# Minibinder side chains at the surface of an acetyltransferase

The target is an acetyltransferase from Blastochloris viridis.

Target sequence: MVSATGLKLPEDLTARGFAVRGESDTDRPALELLYIADRWAELAHTDWTDAAKTAFLADQARLQRVHYAACYPGADRLVLKHHGAPVGRLCLAREAANWRIVDILLAPQLRNGGIGTALLRVICADAAMNGASVSIHVMASNPALRLYRRLGFRKVTQDSLYWAMEWRAASPA

Starting minibinder sequence: MPVSELELRIIKRYYAQAQYLFKQFEEKIEDDDDDDGESREAREYYREDLKEFLEFHEEFLEELEKKLQ

Structure prediction before any mutation:
Amino acid sequence: MVSATGLKLPEDLTARGFAVRGESDTDRPALELLYIADRWAELAHTDWTDAAKTAFLADQARLQRVHYAACYPGADRLVLKHHGAPVGRLCLAREAANWRIVDILLAPQLRNGGIGTALLRVICADAAMNGASVSIHVMASNPALRLYRRLGFRKVTQDSLYWAMEWRAASPA
Amino acid sequence: MPVSELELRIIKRYYAQAQYLFKQFEEKIEDDDDDDGESREAREYYREDLKEFLEFHEEFLEELEKKLQ
């Protein structure tokens, strides 16, 4: 729940109806739809029917969900809600020295309104209070790379598809 | 871009993403001895699921490439 997640949203977000809760089985259909909505535009100009696009993306969503369970069984699976409706997903593996953002997804209509920035700042602030760095793996083509760099994430390594990025609190002066 | 070439690029991207997941999974289990049979069984089921997924998309790519010839 809220105390079990350890994430405290800024008051201006909670006043607007935003909350972070633990994921429940009843959230799964909405989270699948968020995944599909996130990727729908990239399929928009194919000759595929809407049913085929939906089935393809639903299978990708299933694979991702099973992958995170297999590779990060201890991670916190969190849902961003707005007035009780799921509008985002966060999977956060909080190890003692390093917190990993395994996945972060926002509904398309929430992008560019500062919600992603606020959520990332909360994660980084909480990690700093616990003496932990924050890491994320991001596709090299992902436009969110600019946001991560602006927030102080630095590239650590890369391969052909992904950058491994890390954030650390500044040392006390 | 012709529709078939667009579809080929999309499938290639998702295939590459799945290959990355497989690599990440293999790296995670490399540090794990077989100390829990239930966890090992679950990971083996996932490994097979991912292999089937990759094979399916590889066949898709081959079919699309033939259409572009």
């Amino acid at each position: 729940m809220v105390s079990a997640t350890g994430l405290k949203l800024p008051e201006d977000l909670t006043a607007r109806g935003f909350a972070v809760r633990g994921e429940s089985d009843t959230d799964r259909p909405a989270l699948e739809l968020l995944y599909i909505a996130d990727r729908w535009a990239e399929l928009a100009h194919t000759d595929w029917t809407d049913a085929a696009k939906t089935a393809f993306l639903a299978d990708q969503a299933r694979l991702q969900r099973v992958h995170y369970a297999a590779c990060y069984p201890g991670a916190d699976r969190l849902v961003l809600k707005h007035h009780g409706a799921p509008v985002g997903r966060l999977c956060l593996a909080r190890e003692a020295a390093n917190w990993r953002i395994v996945d972060i997804l926002l509904a398309p209509q929430l992008r560019n309104g500062g919600i992603g920035t606020a959520l990332l700042r909360v994660i980084c602030a909480d990690a700093a209070m616990n003496g932990a760095s924050v890491s994320i793996h991001v596709m090299a083509s992902n436009p969110a790379l600019r946001l991560y760099r602006r927030l102080g994430f630095r590239k650590v390594t890369q391969d052909s598809l992904y950058w491994a990025m890390e954030w650390r609190a500044a040392s006390p002066a | 871009m012709p529709v078939s070439e667009l579809e080929l690029r999309i499938i290639k991207r998702y295939y590459a993403q799945a290959q990355y997941l497989f690599k990440q999974f293999e790296e995670k289990i490399e540090d794990d001895d077989d100390d829990d049979g239930e966890s090992r069984e679950a990971r083996e089921y996932y490994r097979e699921d991912l292999k089937e997924f990759l094979e399916f998309h590889e066949e898709f790519l081959e079919e699309l490439e033939k259409k572009l010839q």

All structures here are computed, and so is every judgment that a change strengthens, weakens or preserves binding; nothing is measured.

## The aromatic side chains and the start of helix 1

The first candidate changes Y to F at position 46, in the binder's helix 2. Its predicted affinity is far lower than that of the reference, the best design so far, which for now is the starting sequence. Y46 rests against target V66, H67 and A70 and hydrogen-bonds to H67. Phenylalanine keeps the ring but lacks the hydroxyl, and the candidate has no reliable modelled pose, which suggests that the hydrogen bond matters.

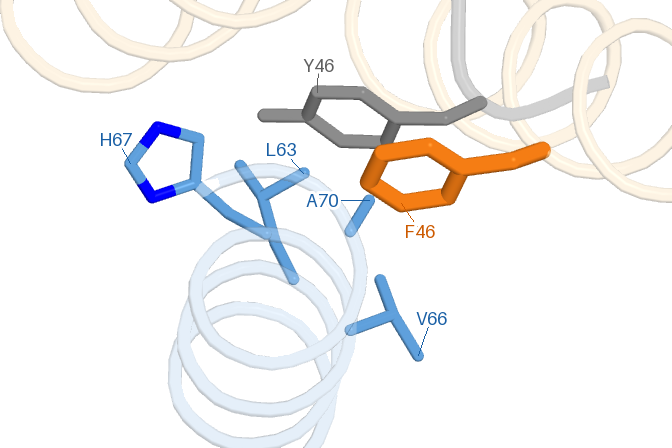
Y to F at binder position 46 near target L63, V66, H67 and A70, with the old side chain gray, the new one orange and target residues blue. Throughout, dashed lines are the polar contacts of just the one model drawn; the text follows the consensus of the predictions, so the two can differ.

The candidate with F to Y at position 25, in helix 1, should bind much less tightly than the reference. F25 lies against target C71, whereas the tyrosine version cannot be placed with confidence. The added hydroxyl may crowd this spot or lack a polar partner.

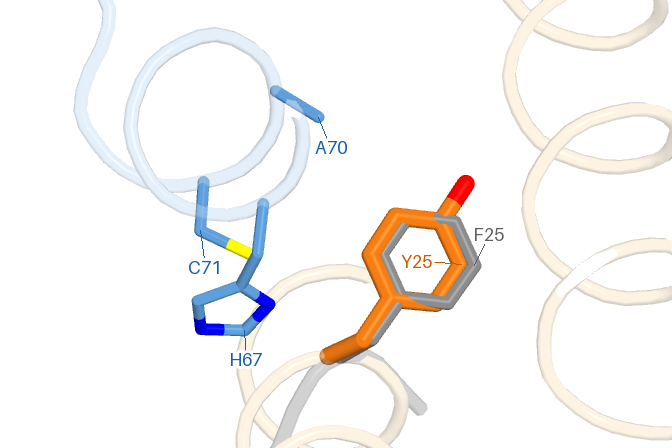
F to Y at binder position 25, with target H67, A70 and C71.

The sequence with L to A at position 6 is predicted to bind about as tightly as the reference, and is not adopted. Leucine touches target H45 and T46. Alanine reaches only H45, while binder I10 picks up target F56. Bulk at position 6 seems dispensable.

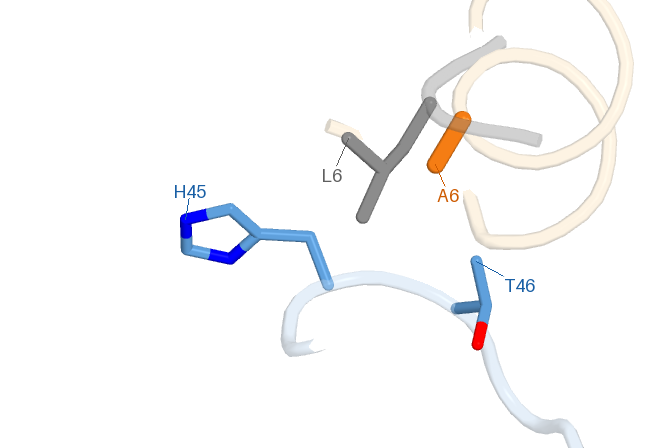
L to A at binder position 6, with target H45 and T46.

With Y to M at position 20, in helix 1, the interface is expected to bind far worse. The tyrosine hydrogen-bonds to target H137 and leans on Y162. Methionine offers neither a ring nor a hydroxyl, a plausible reason why no convincing complex emerges.

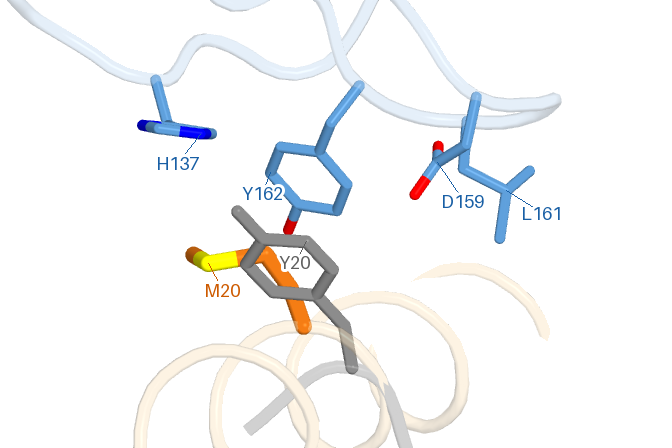
Y to M at binder position 20, with target H137, D159, L161 and Y162.

Replacing E with R at position 7 gives a far lower predicted affinity. E7 sits against target T46 and W48 and hydrogen-bonds to the backbone of D47, but also lies near that aspartate's negative charge. Reversing the charge could in principle help, yet the candidate has no dependable pose. Arginine may be too long for the site.

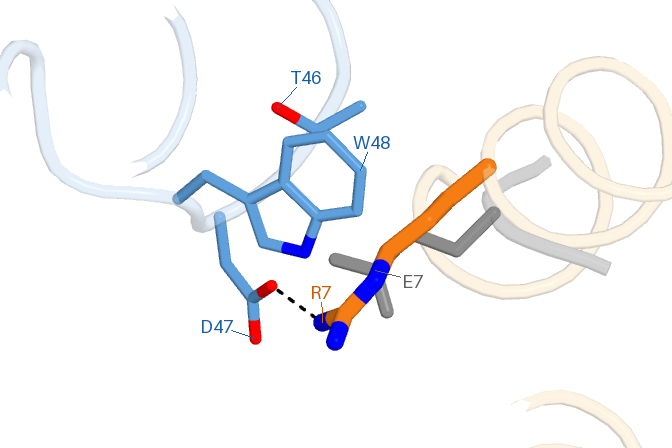
E to R at binder position 7, with target T46, D47 and W48.

The candidate with E to V at position 7 should bind more tightly, and it becomes the reference. Valine keeps the packing on target T46 and W48, gives up the backbone hydrogen bond and removes the like charge beside D47. Taken with the arginine result, this suggests that the site prefers a compact, uncharged side chain. Later candidates start from V7.

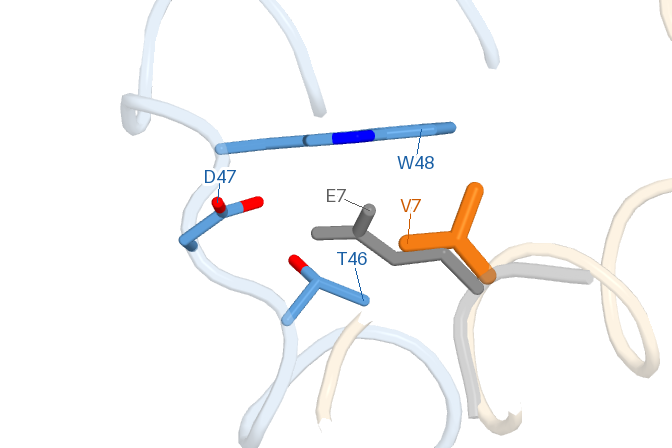
E to V at binder position 7, with target T46, D47 and W48.

## The middle of the interface

The sequence with L to K at position 50, in helix 2, is predicted to bind much more loosely. Leucine meets target L63, but lysine makes no lasting contact with the target. Elsewhere, binder Y14, Q17 and L21 gain interactions with target L57, M139 and H67, respectively, and binder L6 loses target T46. These gains apparently cannot make up for swapping a hydrophobic contact for a charge.

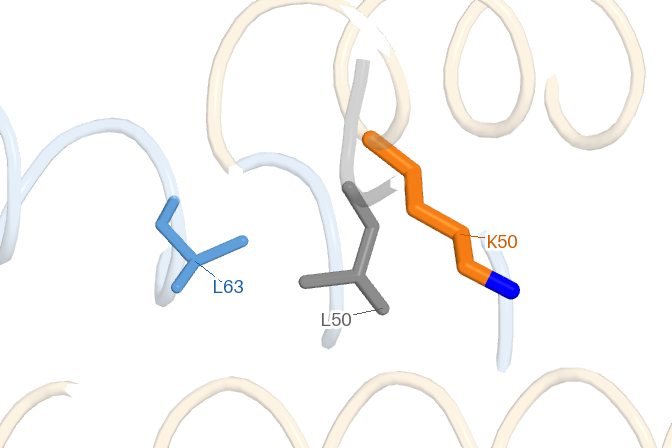
L to K at binder position 50, with target L63.

The next candidate combines V to M at position 7, Q to W at position 17 and Y to K at position 46. Its interface is expected to bind far worse. V7 packs on target T46 and W48, Q17 only grazes R39, Q64 and Y162, and Y46 holds the patch around H67. The candidate has no trustworthy pose. Losing Y46 is a suspect, given the phenylalanine result, but the larger residues at 7 and 17 could also contribute.

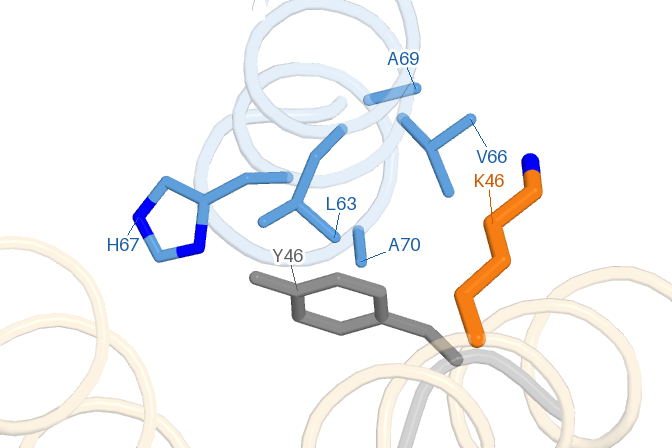
Y to K at binder position 46, laid onto the reference pose, with target L63, V66, H67, A69 and A70.

Changing Y to N at position 14, in helix 1, lowers predicted affinity sharply. Y14 hydrogen-bonds to target E42 and packs against E42, F56 and Q60. With asparagine, the binder's placement is uncertain. A small amide can form hydrogen bonds but probably cannot span this surface.

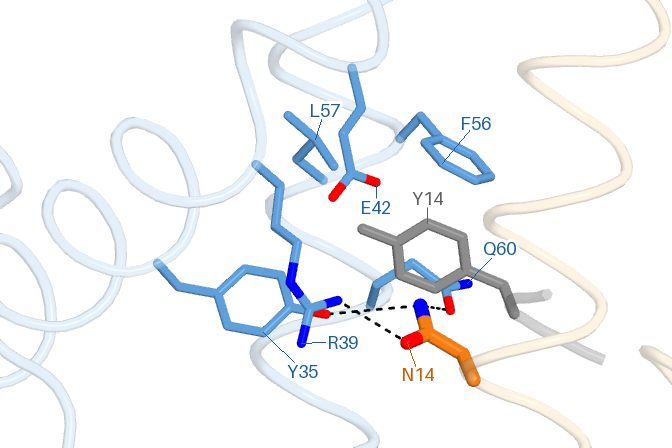
Y to N at binder position 14, with target Y35, R39, E42, F56, L57 and Q60.

The candidate with Y to N at position 20 should bind less tightly than the reference. Asparagine still touches target Y162 but loses the hydrogen bond to H137. Methionine also lacks the hydroxyl, so tyrosine's reach to H137 is a likely asset. The contacts do not explain why asparagine's setback is the milder one.

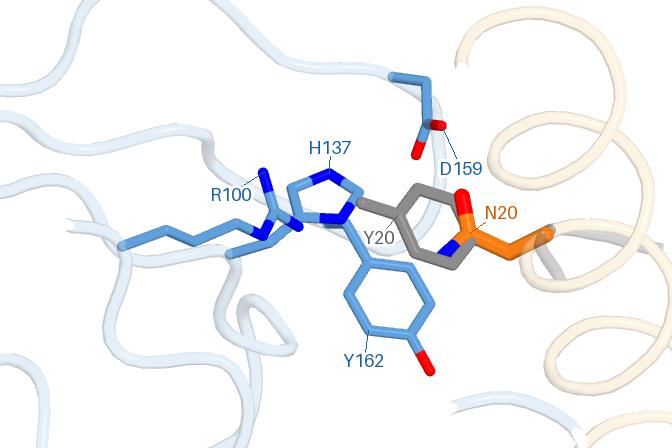
Y to N at binder position 20, with target R100, H137, D159 and Y162.

The sequence with Q to K at position 17, Q to R at position 24 and L to V at position 50 is predicted to bind more loosely. K17 gains packing on target M139 but brings a positive charge near R39. R24 loses the glutamine's hydrogen bonds and packing with target H67 and Y72, and sits near another positive residue, R100. V50 hardly reaches target L63, while binder L21 and F53 lose target L63 and Q60, respectively. Repulsion and thinner packing are both plausible causes, and no single replacement can be blamed.

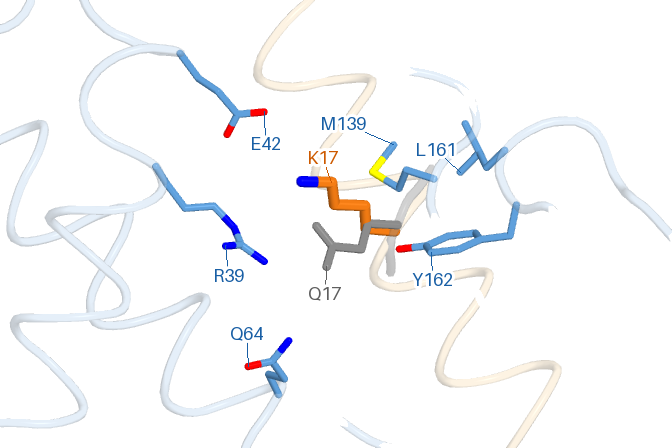
Q to K at binder position 17, with target R39, E42, Q64, M139, L161 and Y162.

With Y to Q at position 14, the interface is expected to bind far worse. Glutamine is longer than asparagine, yet it too yields no credible pose. The tyrosine's broad ring against target F56 and Q60, together with its hydrogen bond to E42, appears hard to replace with an amide.

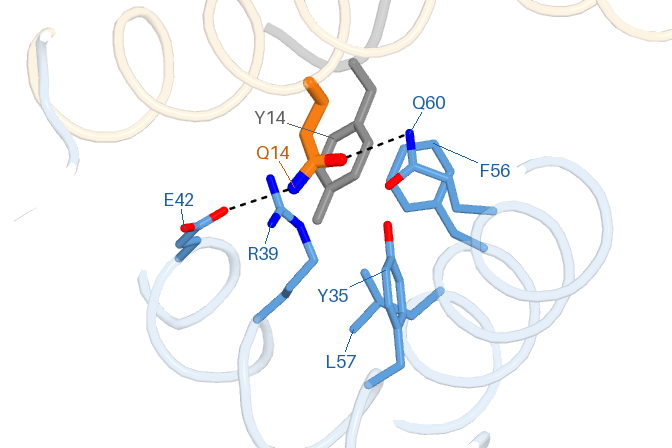
Y to Q at binder position 14, with target Y35, R39, E42, F56, L57 and Q60.

Replacing I with Y at position 10, in helix 1, gives a much lower predicted affinity. Isoleucine nestles against target L43, while the tyrosine candidate cannot be positioned reliably. There may be too little room for a ring.

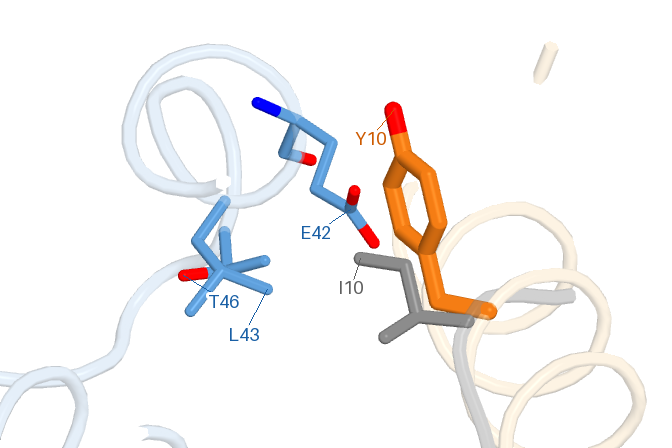
I to Y at binder position 10, laid onto the reference pose, with target E42, L43 and T46.

The candidate with L to H at position 21, also in helix 1, should bind far less tightly. L21 lies against target L63 and H67, and histidine leaves the complex poorly defined. A rigid, polar ring is probably a poor substitute for leucine's hydrophobic surface here.

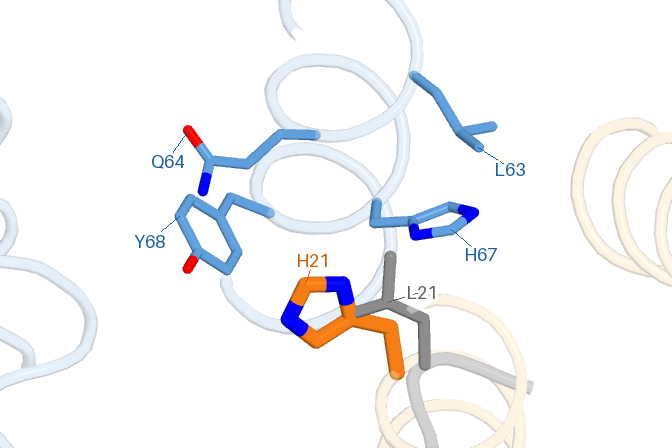
L to H at binder position 21, with target L63, Q64, H67 and Y68.

## Helix 2 beside target residues 59 to 63

The sequence with F to Q at position 53 is predicted to bind with about the same tightness, so the reference keeps F53. Phenylalanine packs on target Q60 and L63. Glutamine keeps the L63 contact and hydrogen-bonds to D59 and Q60. Where the target offers polar partners, hydrogen bonds can apparently compensate for a lost ring.

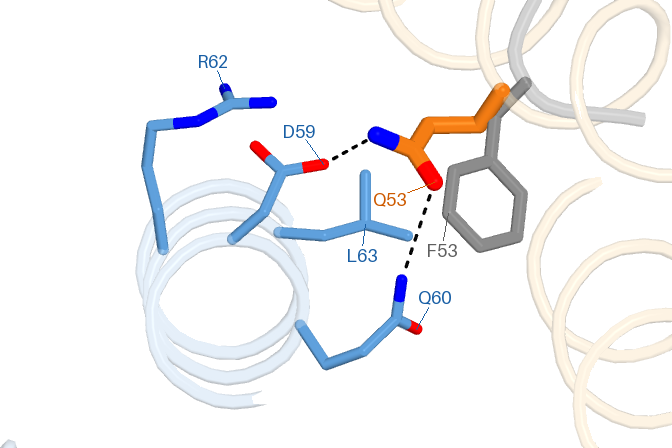
F to Q at binder position 53, with target D59, Q60, R62 and L63.

With D to S at position 49, the interface is expected to bind worse. Aspartate forms a salt bridge with target R62, whereas serine only brushes R62 and L63. Binder L21 and L50 also lose target L63, though binder F25 gains target A70. The charge pair may help seat the neighbouring hydrophobic residues.

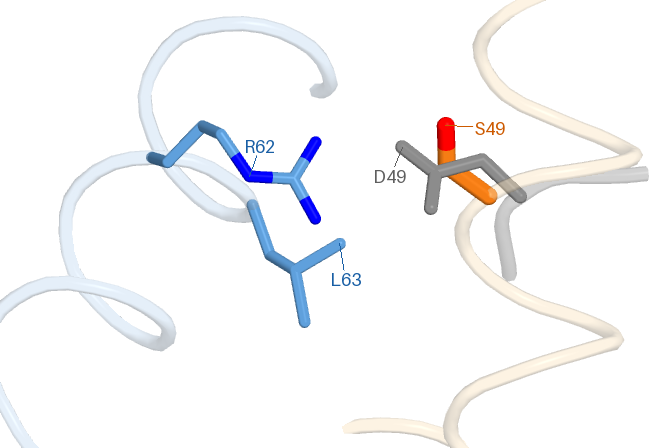
D to S at binder position 49, with target R62 and L63.

## The ends of helix 1 and the surface around target H67

The next candidate combines V to R at position 3, Q to E at position 24 and L to A at position 64. Its predicted affinity is far higher, and it becomes the reference with all three replacements.

V3 packs on target T46 and D47, whereas R3 lies along H45 and hydrogen-bonds to the backbone of H45 and T46. E24 keeps the glutamine's hydrogen bonds to target H67 and Y72 and its packing on Y72. It no longer packs on H67, but adds a salt bridge to R100, the residue that R24 met with a like charge. Position 64, in helix 2, has no stable target contact before or after.

Other contacts shift too. Binder V7 gains target H45, binder Y20 hydrogen-bonds to target R100, and binder F56 meets the target's own F56. Binder L6, I10 and I11 lose target T46, L43 and W48, respectively. The new polar interactions are a plausible source of the gain, but none of the three replacements is tested alone.

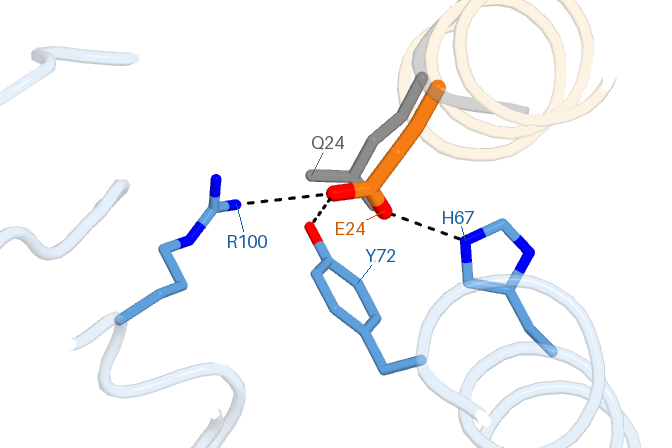
Q to E at binder position 24, with target H67, Y72 and R100.

On this new reference, the candidate with Y to F at position 46 should bind far less tightly. Y46 now packs on target L63 as well as V66, H67 and A70, and still hydrogen-bonds to H67. Phenylalanine again gives no reliable pose, so the hydroxyl appears important in both backgrounds.

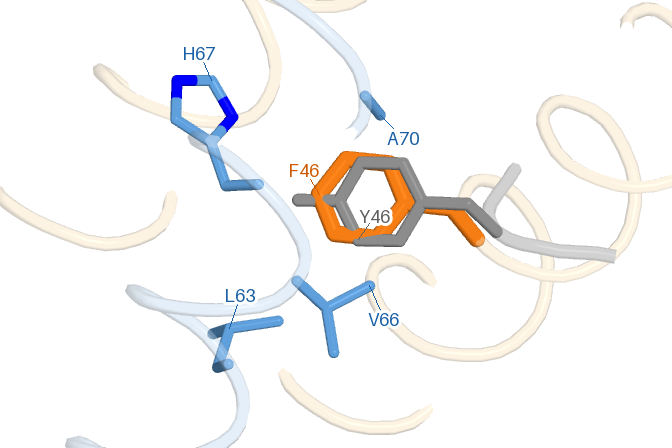
Y to F at binder position 46, with target L63, V66, H67 and A70.

## The whole interface

The best design carries V to R at position 3, E to V at position 7, Q to E at position 24 and L to A at position 64. It is predicted to bind far better than the starting design, with a confidently modelled interface.

Final sequence: MPRSELVLRIIKRYYAQAQYLFKEFEEKIEDDDDDDGESREAREYYREDLKEFLEFHEEFLEEAEKKLQ

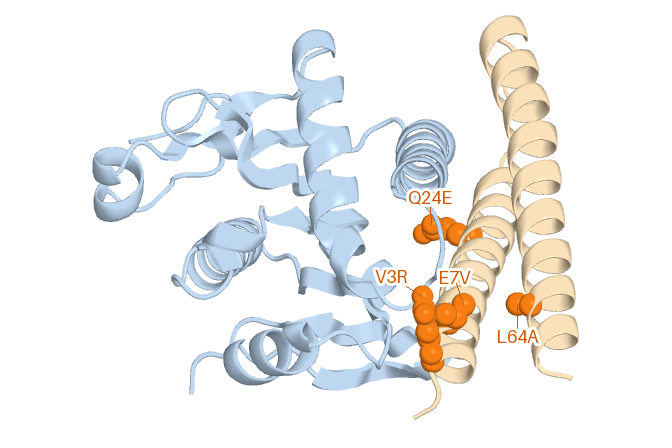
The final complex, with the target pale blue, the binder pale orange and the side chains that differ from the start as orange spheres.

## What this target wants from a binder

The predictions favor tyrosines at binder positions 14, 20 and 46, each pairing ring packing with a hydrogen bond, to target E42, H137 and H67, respectively. They favor hydrophobic residues around them: isoleucine at 10, leucine at 21 and 50, and phenylalanine at 25, although I10 and L50 make no steady target contact in the final model. Compact valine suits position 7, by the target loop around T46.

They also favor charges that complement the target. Binder D49 pairs with target R62 and binder E24 with target R100, while binder R3 reaches the loop's backbone, though E24 and R3 are supported only as part of a combination. Binder R13 and K23 pair with target E42 and D159 but are never varied. There is some freedom at position 6, which accepts alanine, and at 53, which accepts glutamine.

The predictions argue against replacing those three tyrosines, even by removing only the hydroxyl at 46. They also disfavor tyrosine at 10 or 25, histidine at 21, lysine at 50, and glutamate or arginine at 7. More tentatively, they advise against positive charges at binder positions 17 and 24, beside target R39 and R100.